Client: The target is a bacterial ferredoxin, with this sequence: MQTIKKQFQVIINYNYCKKCGICSWICPVNAIIEEEFGKPVVPYQEKCTGCLQCERMCPDFAINIKQIDQ

The starting design is a 93-residue minibinder: PEFMRFIEDERRKAYLKDPELASAYTRLMILRYIRENAPDSMSKKTIKDIAKSIDKIKDIIDNYDGEEARILANIEFRKVTKNNPDMKRFAQQ

Here is the predicted structure of the unmutated complex.
């Protein structure tokens, strides 16, 4: 590995998620975006900066941020 | 910031009280916080829309349950948050 770059993974448990729209609204870099009816999706994980706002606000505890060691 | 700490604590309390409707209560608390702490730059139209959404979500919680309440509350929340620069700026503070 040429470099050590901090990367983050957005993990969404769709069994818990109620599609409330909070995480996509709060994400400052639009890593989390909304599909139909509020479903959160993360098409470009590399956009995530690890700010934890989505995790801290999710009322159903369905979304977590994991730092990837590389 | 003070907003994130407030919602982080309140959504936990809402889940413990009513895990089925916690998402609806959390959205209500978000909108109430923003109305009470609206920056001077936020448009009067956005503030009026927030007030309408608060009233509608309160009615939804009182008159619906389960999945229907969650869906209806999401629709009302999205009316004020989706494609609204004032609301996105607030989220990005």
């Amino acid at each position: 590995m040429q470099t050590i770059k901090k990367q983050f993974q957005v993990i969404i448990n769709y069994n818990y998620c109620k599609k409330c729209g909070i995480c996509s609204w709060i994400c400052p870099v639009n890593a989390i975006i909304e599909e139909e009816f509020g479903k959160p999706v993360v098409p470009y994980q590399e956009k995530c900066t690890g700010c934890l706002q989505c995790e801290r606000m999710c009322p159903d505890f369905a979304i977590n941020i994991k730092q990837i060691d590389q | 910031p003070e907003f994130m700490r407030f919602i982080e604590d309140e959504r936990r309390k809402a889940y413990l009280k009513d895990p089925e409707l916690a998402s609806a209560y959390t959205r209500l608390m978000i909108l109430r916080y923003i109305r009470e702490n609206a920056p001077d730059s936020m448009s009067k139209k956005t503030i009026k829309d927030i007030a309408k959404s608060i009233d509608k979500i309160k009615d939804i919680i009182d008159n619906y349950d389960g999945e229907e309440a969650r869906i209806l509350a999401n629709i009302e929340f999205r009316k004020v948050t989706k494609n609204n620069p004032d609301m996105k700026r607030f989220a990005q503070q």

How does it sit on the target?

Consultant: All the structures and binding outcomes here are computed, not measured. The binder's first helix lies along the target's Gln53 to Phe61 stretch, and its second covers target Cys20, Ile22 and Pro59. The fourth reaches target Lys18, Lys19 and Glu34, and the fifth meets the region from Trp25 to Asn30. All of these helices touch target Trp25.

Client: What does the binder edit Gln92Ala do? This fifth-helix glutamine rests on target Pro28 and hydrogen-bonds to its backbone.

Consultant: It is expected to reduce affinity. Alanine makes no lasting contact, probably because it is too short and its side chain cannot hydrogen-bond. The parent sequence, meaning the best design so far, stays unchanged.

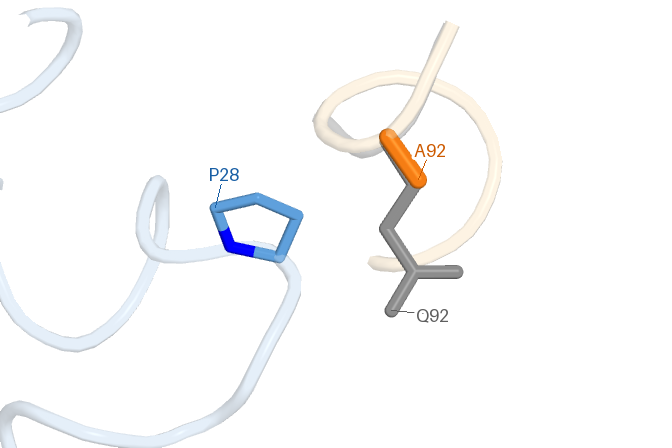
Gln92Ala beside target Pro28, with the old side chain gray, the new one orange and the target blue. Dashes in these pictures mark polar contacts in a single prediction; the text counts only contacts that most of the models share.

Client: What about Ile7Leu + Met87Ala? Ile7, in the first helix, touches target Met57, while the backbone of Met87, in the fifth, hydrogen-bonds to target Trp25.

Consultant: The pair is disfavored by the calculation and dropped. Leu7 still meets Met57, but Ala87 has no stable contact, and binder Phe3 and Ile34 come away from Trp25. Looser packing around that ring may be the cost, though neither edit can be singled out.

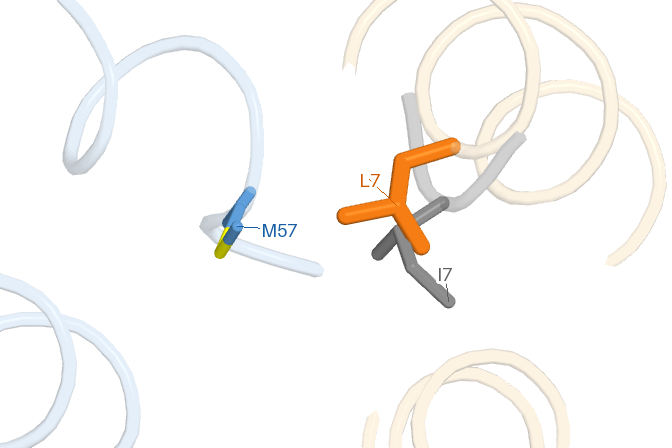
Ile7Leu beside target Met57.

Client: And Ile7Met + Thr81Ala? Ile7 lies against target Met57, and Thr81, in the fourth helix, against target Trp25.

Consultant: This trial is expected to enhance affinity, and both edits enter the parent sequence. Each position keeps its partner, while binder Arg11 gains packing against target Arg56 and Cys58, and other contacts come and go. Flexible methionine and small alanine may let the helices settle better, but their contributions cannot be separated.

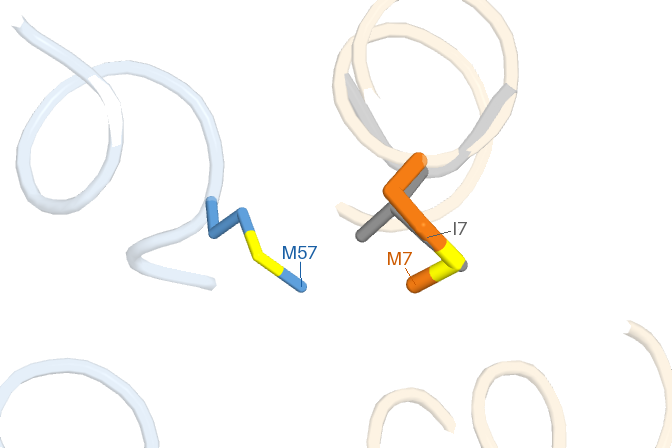
Ile7Met beside target Met57.

Client: How does Phe3Trp + Gln92Leu fare? Phe3, in the first helix, touches target Trp25 and Met57. Gln92 now hydrogen-bonds to target Gln53 and the Ile26 backbone.

Consultant: It is strongly disfavored by the calculation. Trp3 keeps only Met57, and Leu92 trades the hydrogen bonds for packing against target Ile26 and Pro28. Either loss could matter, and neither edit is kept.

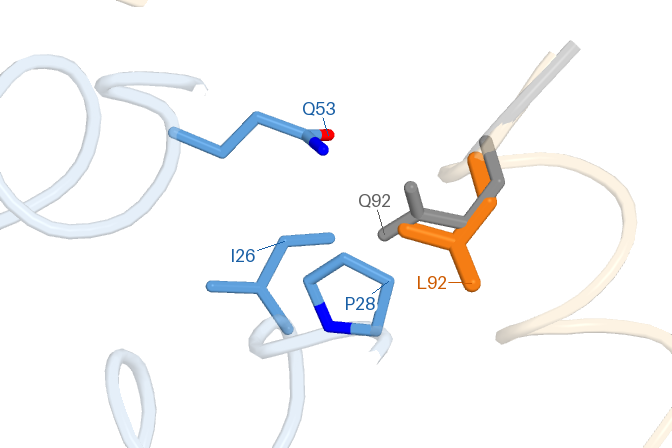
Gln92Leu with target Ile26, Pro28 and Gln53.

Client: What of Lys88Asp? This fifth-helix lysine leans on target Trp25 and hydrogen-bonds to the backbone of Trp25 and Cys27.

Consultant: It is expected to reduce affinity sharply and is discarded. Aspartate forms a hydrogen bond with Trp25 but loses the backbone bonds. Lysine can donate to backbone carbonyls, whereas the shorter, negative aspartate cannot, which plausibly explains the drop.

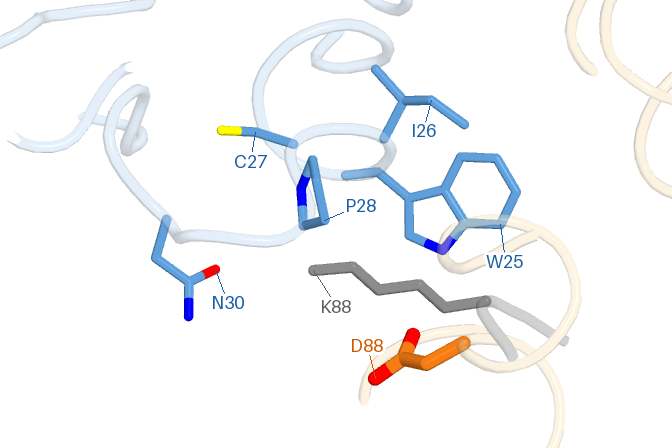
Lys88Asp with target Trp25, Ile26, Cys27, Pro28 and Asn30.

Client: What happens with Pro19Tyr? The proline sits in a binder loop and only grazes target Lys18 and Asp60.

Consultant: The calculation strongly disfavors it, so proline stays. Tyrosine is just as peripheral, yet binder Arg11, Arg12 and Lys88 lose interactions with target Glu55, Phe61 and Trp25, respectively. Proline's rigidity may help hold the neighboring helices in position.

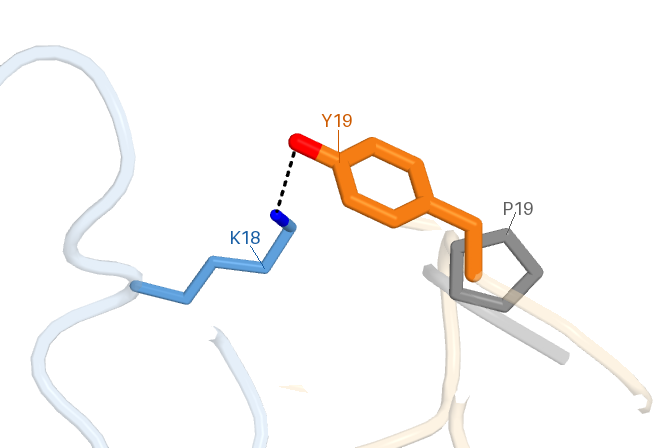
Pro19Tyr near target Lys18.

Client: And Glu8Lys + Arg11Gly, in the first helix? Glu8 forms a salt bridge with target Arg56. Arg11 hydrogen-bonds to the target backbone at Glu55, Arg56 and Cys58, and lies against Arg56 through Pro59, plus Phe61.

Consultant: The pair is expected to reduce affinity greatly and is set aside. No reliable bound arrangement emerges, so the new contacts are unknown. Lysine would put a positive charge beside Arg56, and glycine removes the arginine side chain while tending to weaken helices. Either could be responsible.

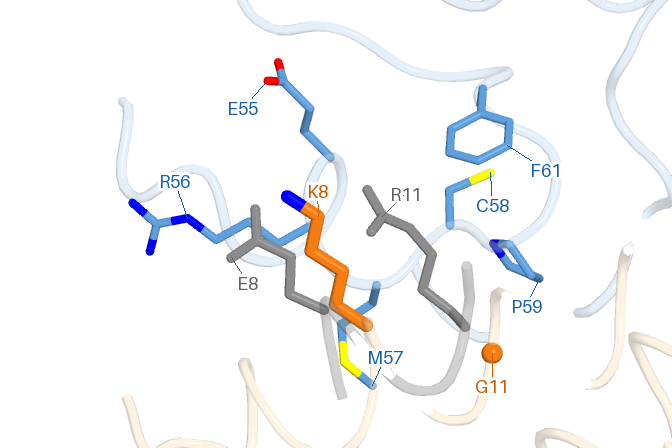
Glu8Lys + Arg11Gly with target Glu55 through Pro59 and Phe61.

Client: What about Gln92Phe, replacing the glutamine that bonds to target Gln53 and the Ile26 backbone?

Consultant: It is heavily disfavored by the calculation, and glutamine remains. Phenylalanine rests on Ile26 without those bonds. Together with the alanine and leucine variants, this suggests that nonpolar contact cannot replace hydrogen bonding here.

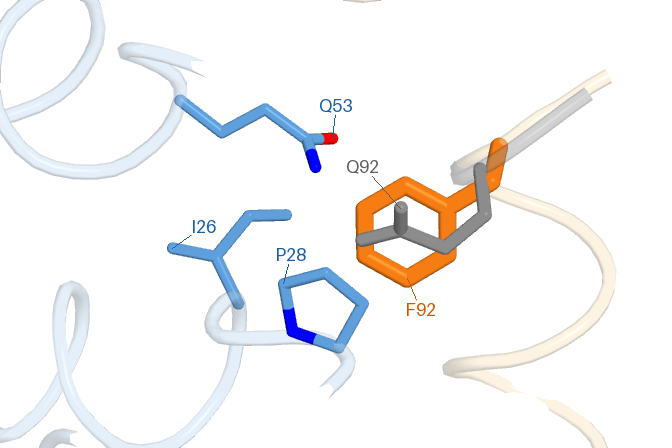
Gln92Phe with target Ile26, Pro28 and Gln53.

Client: How does Met4Trp do? This first-helix methionine nestles against target Gln53, Arg56 and Met57.

Consultant: It is expected to reduce affinity substantially and is not kept. Tryptophan retains Gln53 and Arg56 but loses Met57, and binder Lys88 loses its bonds to the target backbone. The bulky ring probably fits poorly and shifts the binder.

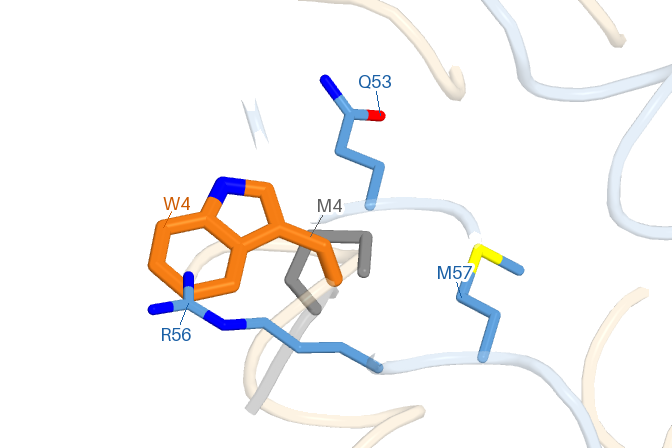
Met4Trp with target Gln53, Arg56 and Met57.

Client: And Ile71Lys? Ile71, in the fourth helix, has no persistent contact with the target.

Consultant: This edit is favored by the calculation and joins the parent sequence. Lysine has no persistent contact either. Elsewhere, binder Asn74 gains a hydrogen bond to the target Phe37 backbone, and binder Ala81 leaves target Trp25. These contacts do not clearly explain the gain.

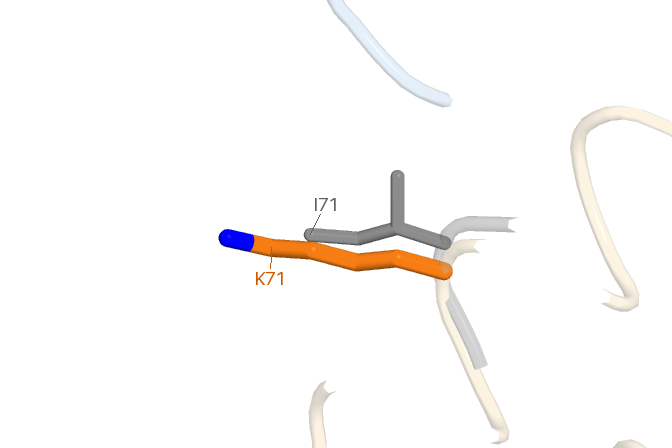
Ile71Lys, with no target residue near enough to draw.

Client: What comes of Met4Glu + Thr26Val? Met4 touches target Gln53, Arg56 and Met57, and Thr26, in the second helix, touches target Ile22 and Pro59.

Consultant: A large reduction in affinity is expected, so both are dropped. Glu4 hydrogen-bonds to Gln53 and forms a salt bridge with Arg56, but loses Met57. Val26 keeps threonine's partners, while binder Arg11 and Ile30 lose some packing. The new polar bonds may not repay the lost nonpolar contact, although valine could also contribute.

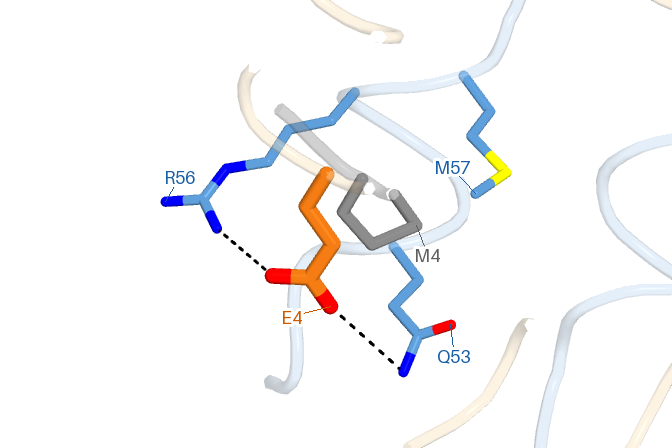
Met4Glu with target Gln53, Arg56 and Met57.

Client: What about Arg11Leu + Tyr15Asn? Arg11 bonds to the target backbone at Glu55, Arg56 and Cys58, and both it and Tyr15, a turn along the helix, touch target Phe61.

Consultant: The calculation strongly disfavors this trial, leaving the parent sequence as it is. The binder cannot be placed with confidence. Leucine's side chain cannot make arginine's hydrogen bonds, a plausible cause, but the asparagine's effect is not isolated.

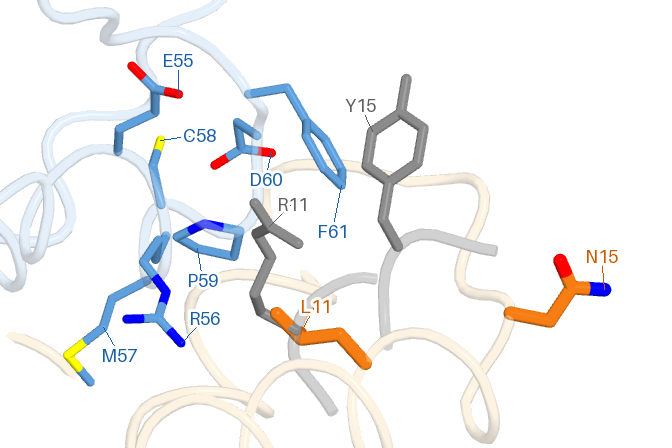
Arg11Leu + Tyr15Asn laid onto the parent sequence's pose, with target Glu55 through Phe61.

Client: And Arg11Tyr alone, facing that same stretch of target backbone?

Consultant: It is expected to reduce affinity greatly, so arginine stays. Again there is no trustworthy placement, and here the change at position 11 is enough by itself. A ring with a hydroxyl apparently cannot replace arginine's flexible reach and charged, hydrogen-donating tip.

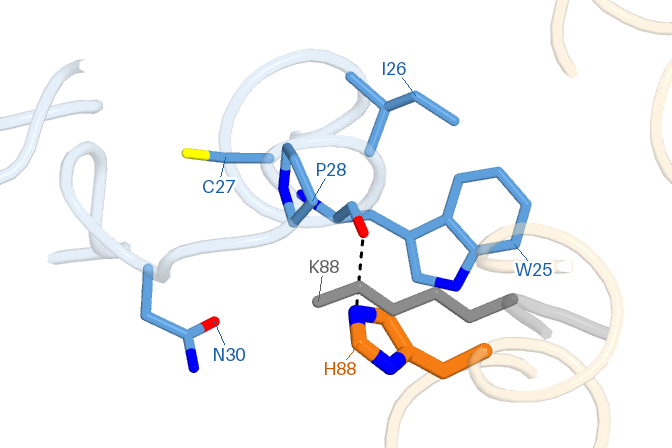
Lys88His with target Trp25, Ile26, Cys27, Pro28 and Asn30.

Client: Take Phe77Glu + Lys88His, the trial that precedes Arg11Tyr on the same parent sequence. Phe77, in the fourth helix, touches target Trp25, as does Lys88, which also bonds to the Trp25 and Cys27 backbone.

Consultant: It is strongly disfavored by the calculation and discarded. Glu77 holds no stable contact, and His88 keeps Trp25 but loses Cys27. Binder Arg27 and Asn74 also lose bonds to the target backbone. Uncovering Trp25 and shortening the side chain at position 88 could each be costly.

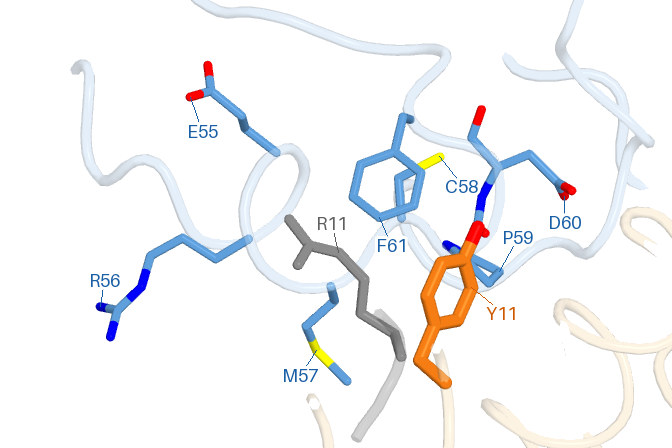
Arg11Tyr laid onto the parent sequence's pose, with target Glu55 through Phe61.

Client: What does Arg27Gln do? This second-helix arginine touches target Cys20 and Ile22 and hydrogen-bonds to the Cys20 backbone.

Consultant: It is expected to enhance affinity and is carried into the parent sequence. Glutamine keeps the hydrogen bond and the Ile22 contact. Binder Ile34 and Phe77 regain target Trp25 and Ile22, respectively, and binder Asn74 bonds to the target Lys18 backbone, though some other contacts lapse. A smaller, neutral donor may sit more easily near target Lys18 and Lys19.

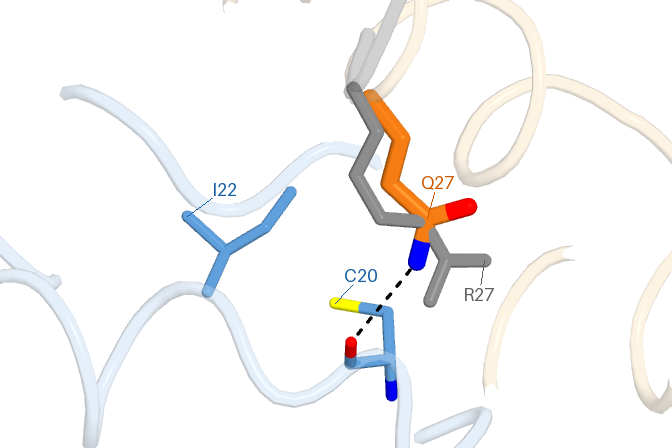
Arg27Gln with target Cys20 and Ile22.

Client: How about Tyr15Leu, where the tyrosine rests on target Phe61?

Consultant: Predicted affinity is about the same, and the edit is not adopted. Leucine also meets Phe61, so an aromatic ring seems unnecessary.

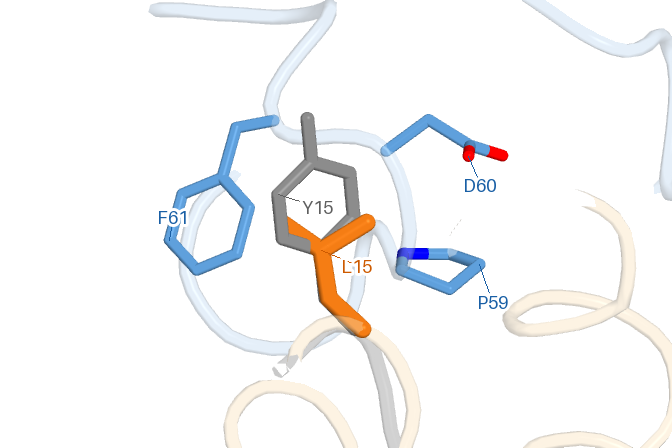
Tyr15Leu with target Pro59, Asp60 and Phe61.

Client: And Met4Leu, at the methionine against target Gln53, Arg56 and Met57?

Consultant: The calculation has no real preference, so methionine stays. Leucine keeps the same partners, including the Met57 contact that tryptophan and glutamate lose. That suggests a medium-sized nonpolar side chain suits this spot.

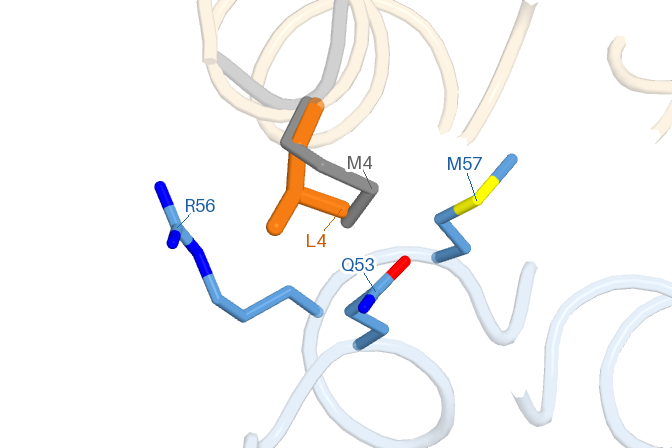
Met4Leu with target Gln53, Arg56 and Met57.

Client: What about Tyr15Lys, again at the contact with target Phe61?

Consultant: Affinity is expected to be essentially unchanged, and tyrosine remains. Lysine lies against Phe61 and adds a salt bridge to target Asp60, perhaps too exposed to water to bring a net gain.

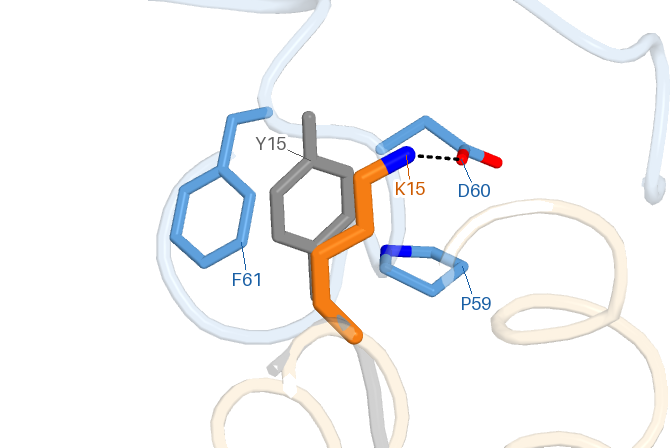
Tyr15Lys with target Pro59, Asp60 and Phe61.

Client: Which design comes out best overall?

Consultant: The one carrying Ile7Met + Arg27Gln + Ile71Lys + Thr81Ala. It is strongly favored over the start, and its interface is confidently predicted. Its sequence is: PEFMRFMEDERRKAYLKDPELASAYTQLMILRYIRENAPDSMSKKTIKDIAKSIDKIKDIIDNYDGEEARKLANIEFRKVAKNNPDMKRFAQQ

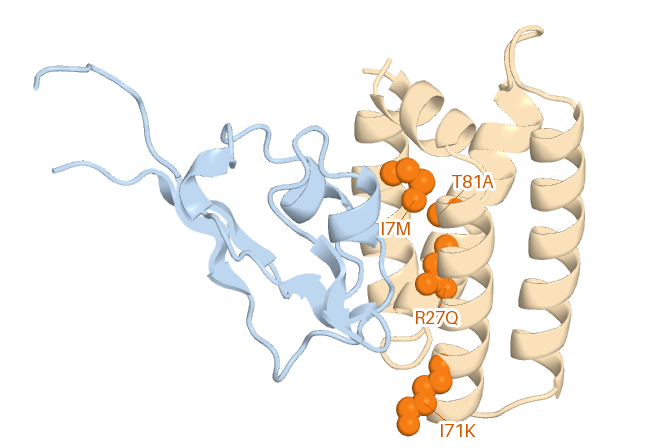
The whole final complex, with the target pale blue, the binder pale orange and the side chains that differ from the start as orange spheres.

Client: So what does this target want from a binder?

Consultant: The predictions favor hydrogen bonds to the target's backbone, set among nonpolar contacts. On the binder, that means arginine at 11 for target Glu55, Arg56 and Cys58, glutamine at 27 for Cys20, lysine at 88 for Cys27, and glutamine at 92 for Ile26, with a further bond to Gln53. Methionine or leucine at binder position 4 covers target Met57 alongside binder Phe3 and Met7, while binder Ile30, Ile34 and Phe77 cover the target's Ile22 and Trp25 patch. Binder position 15 accepts tyrosine, leucine or lysine, all of which reach target Phe61. Away from the main contacts, proline at 19 and lysine at 71 are preferred.

The predictions argue against replacing Arg11, or placing tryptophan at 4, tyrosine at 19, aspartate at 88 or a nonpolar residue at 92. Glutamate at 4 or 77 also looks unpromising, though that evidence comes only from paired edits.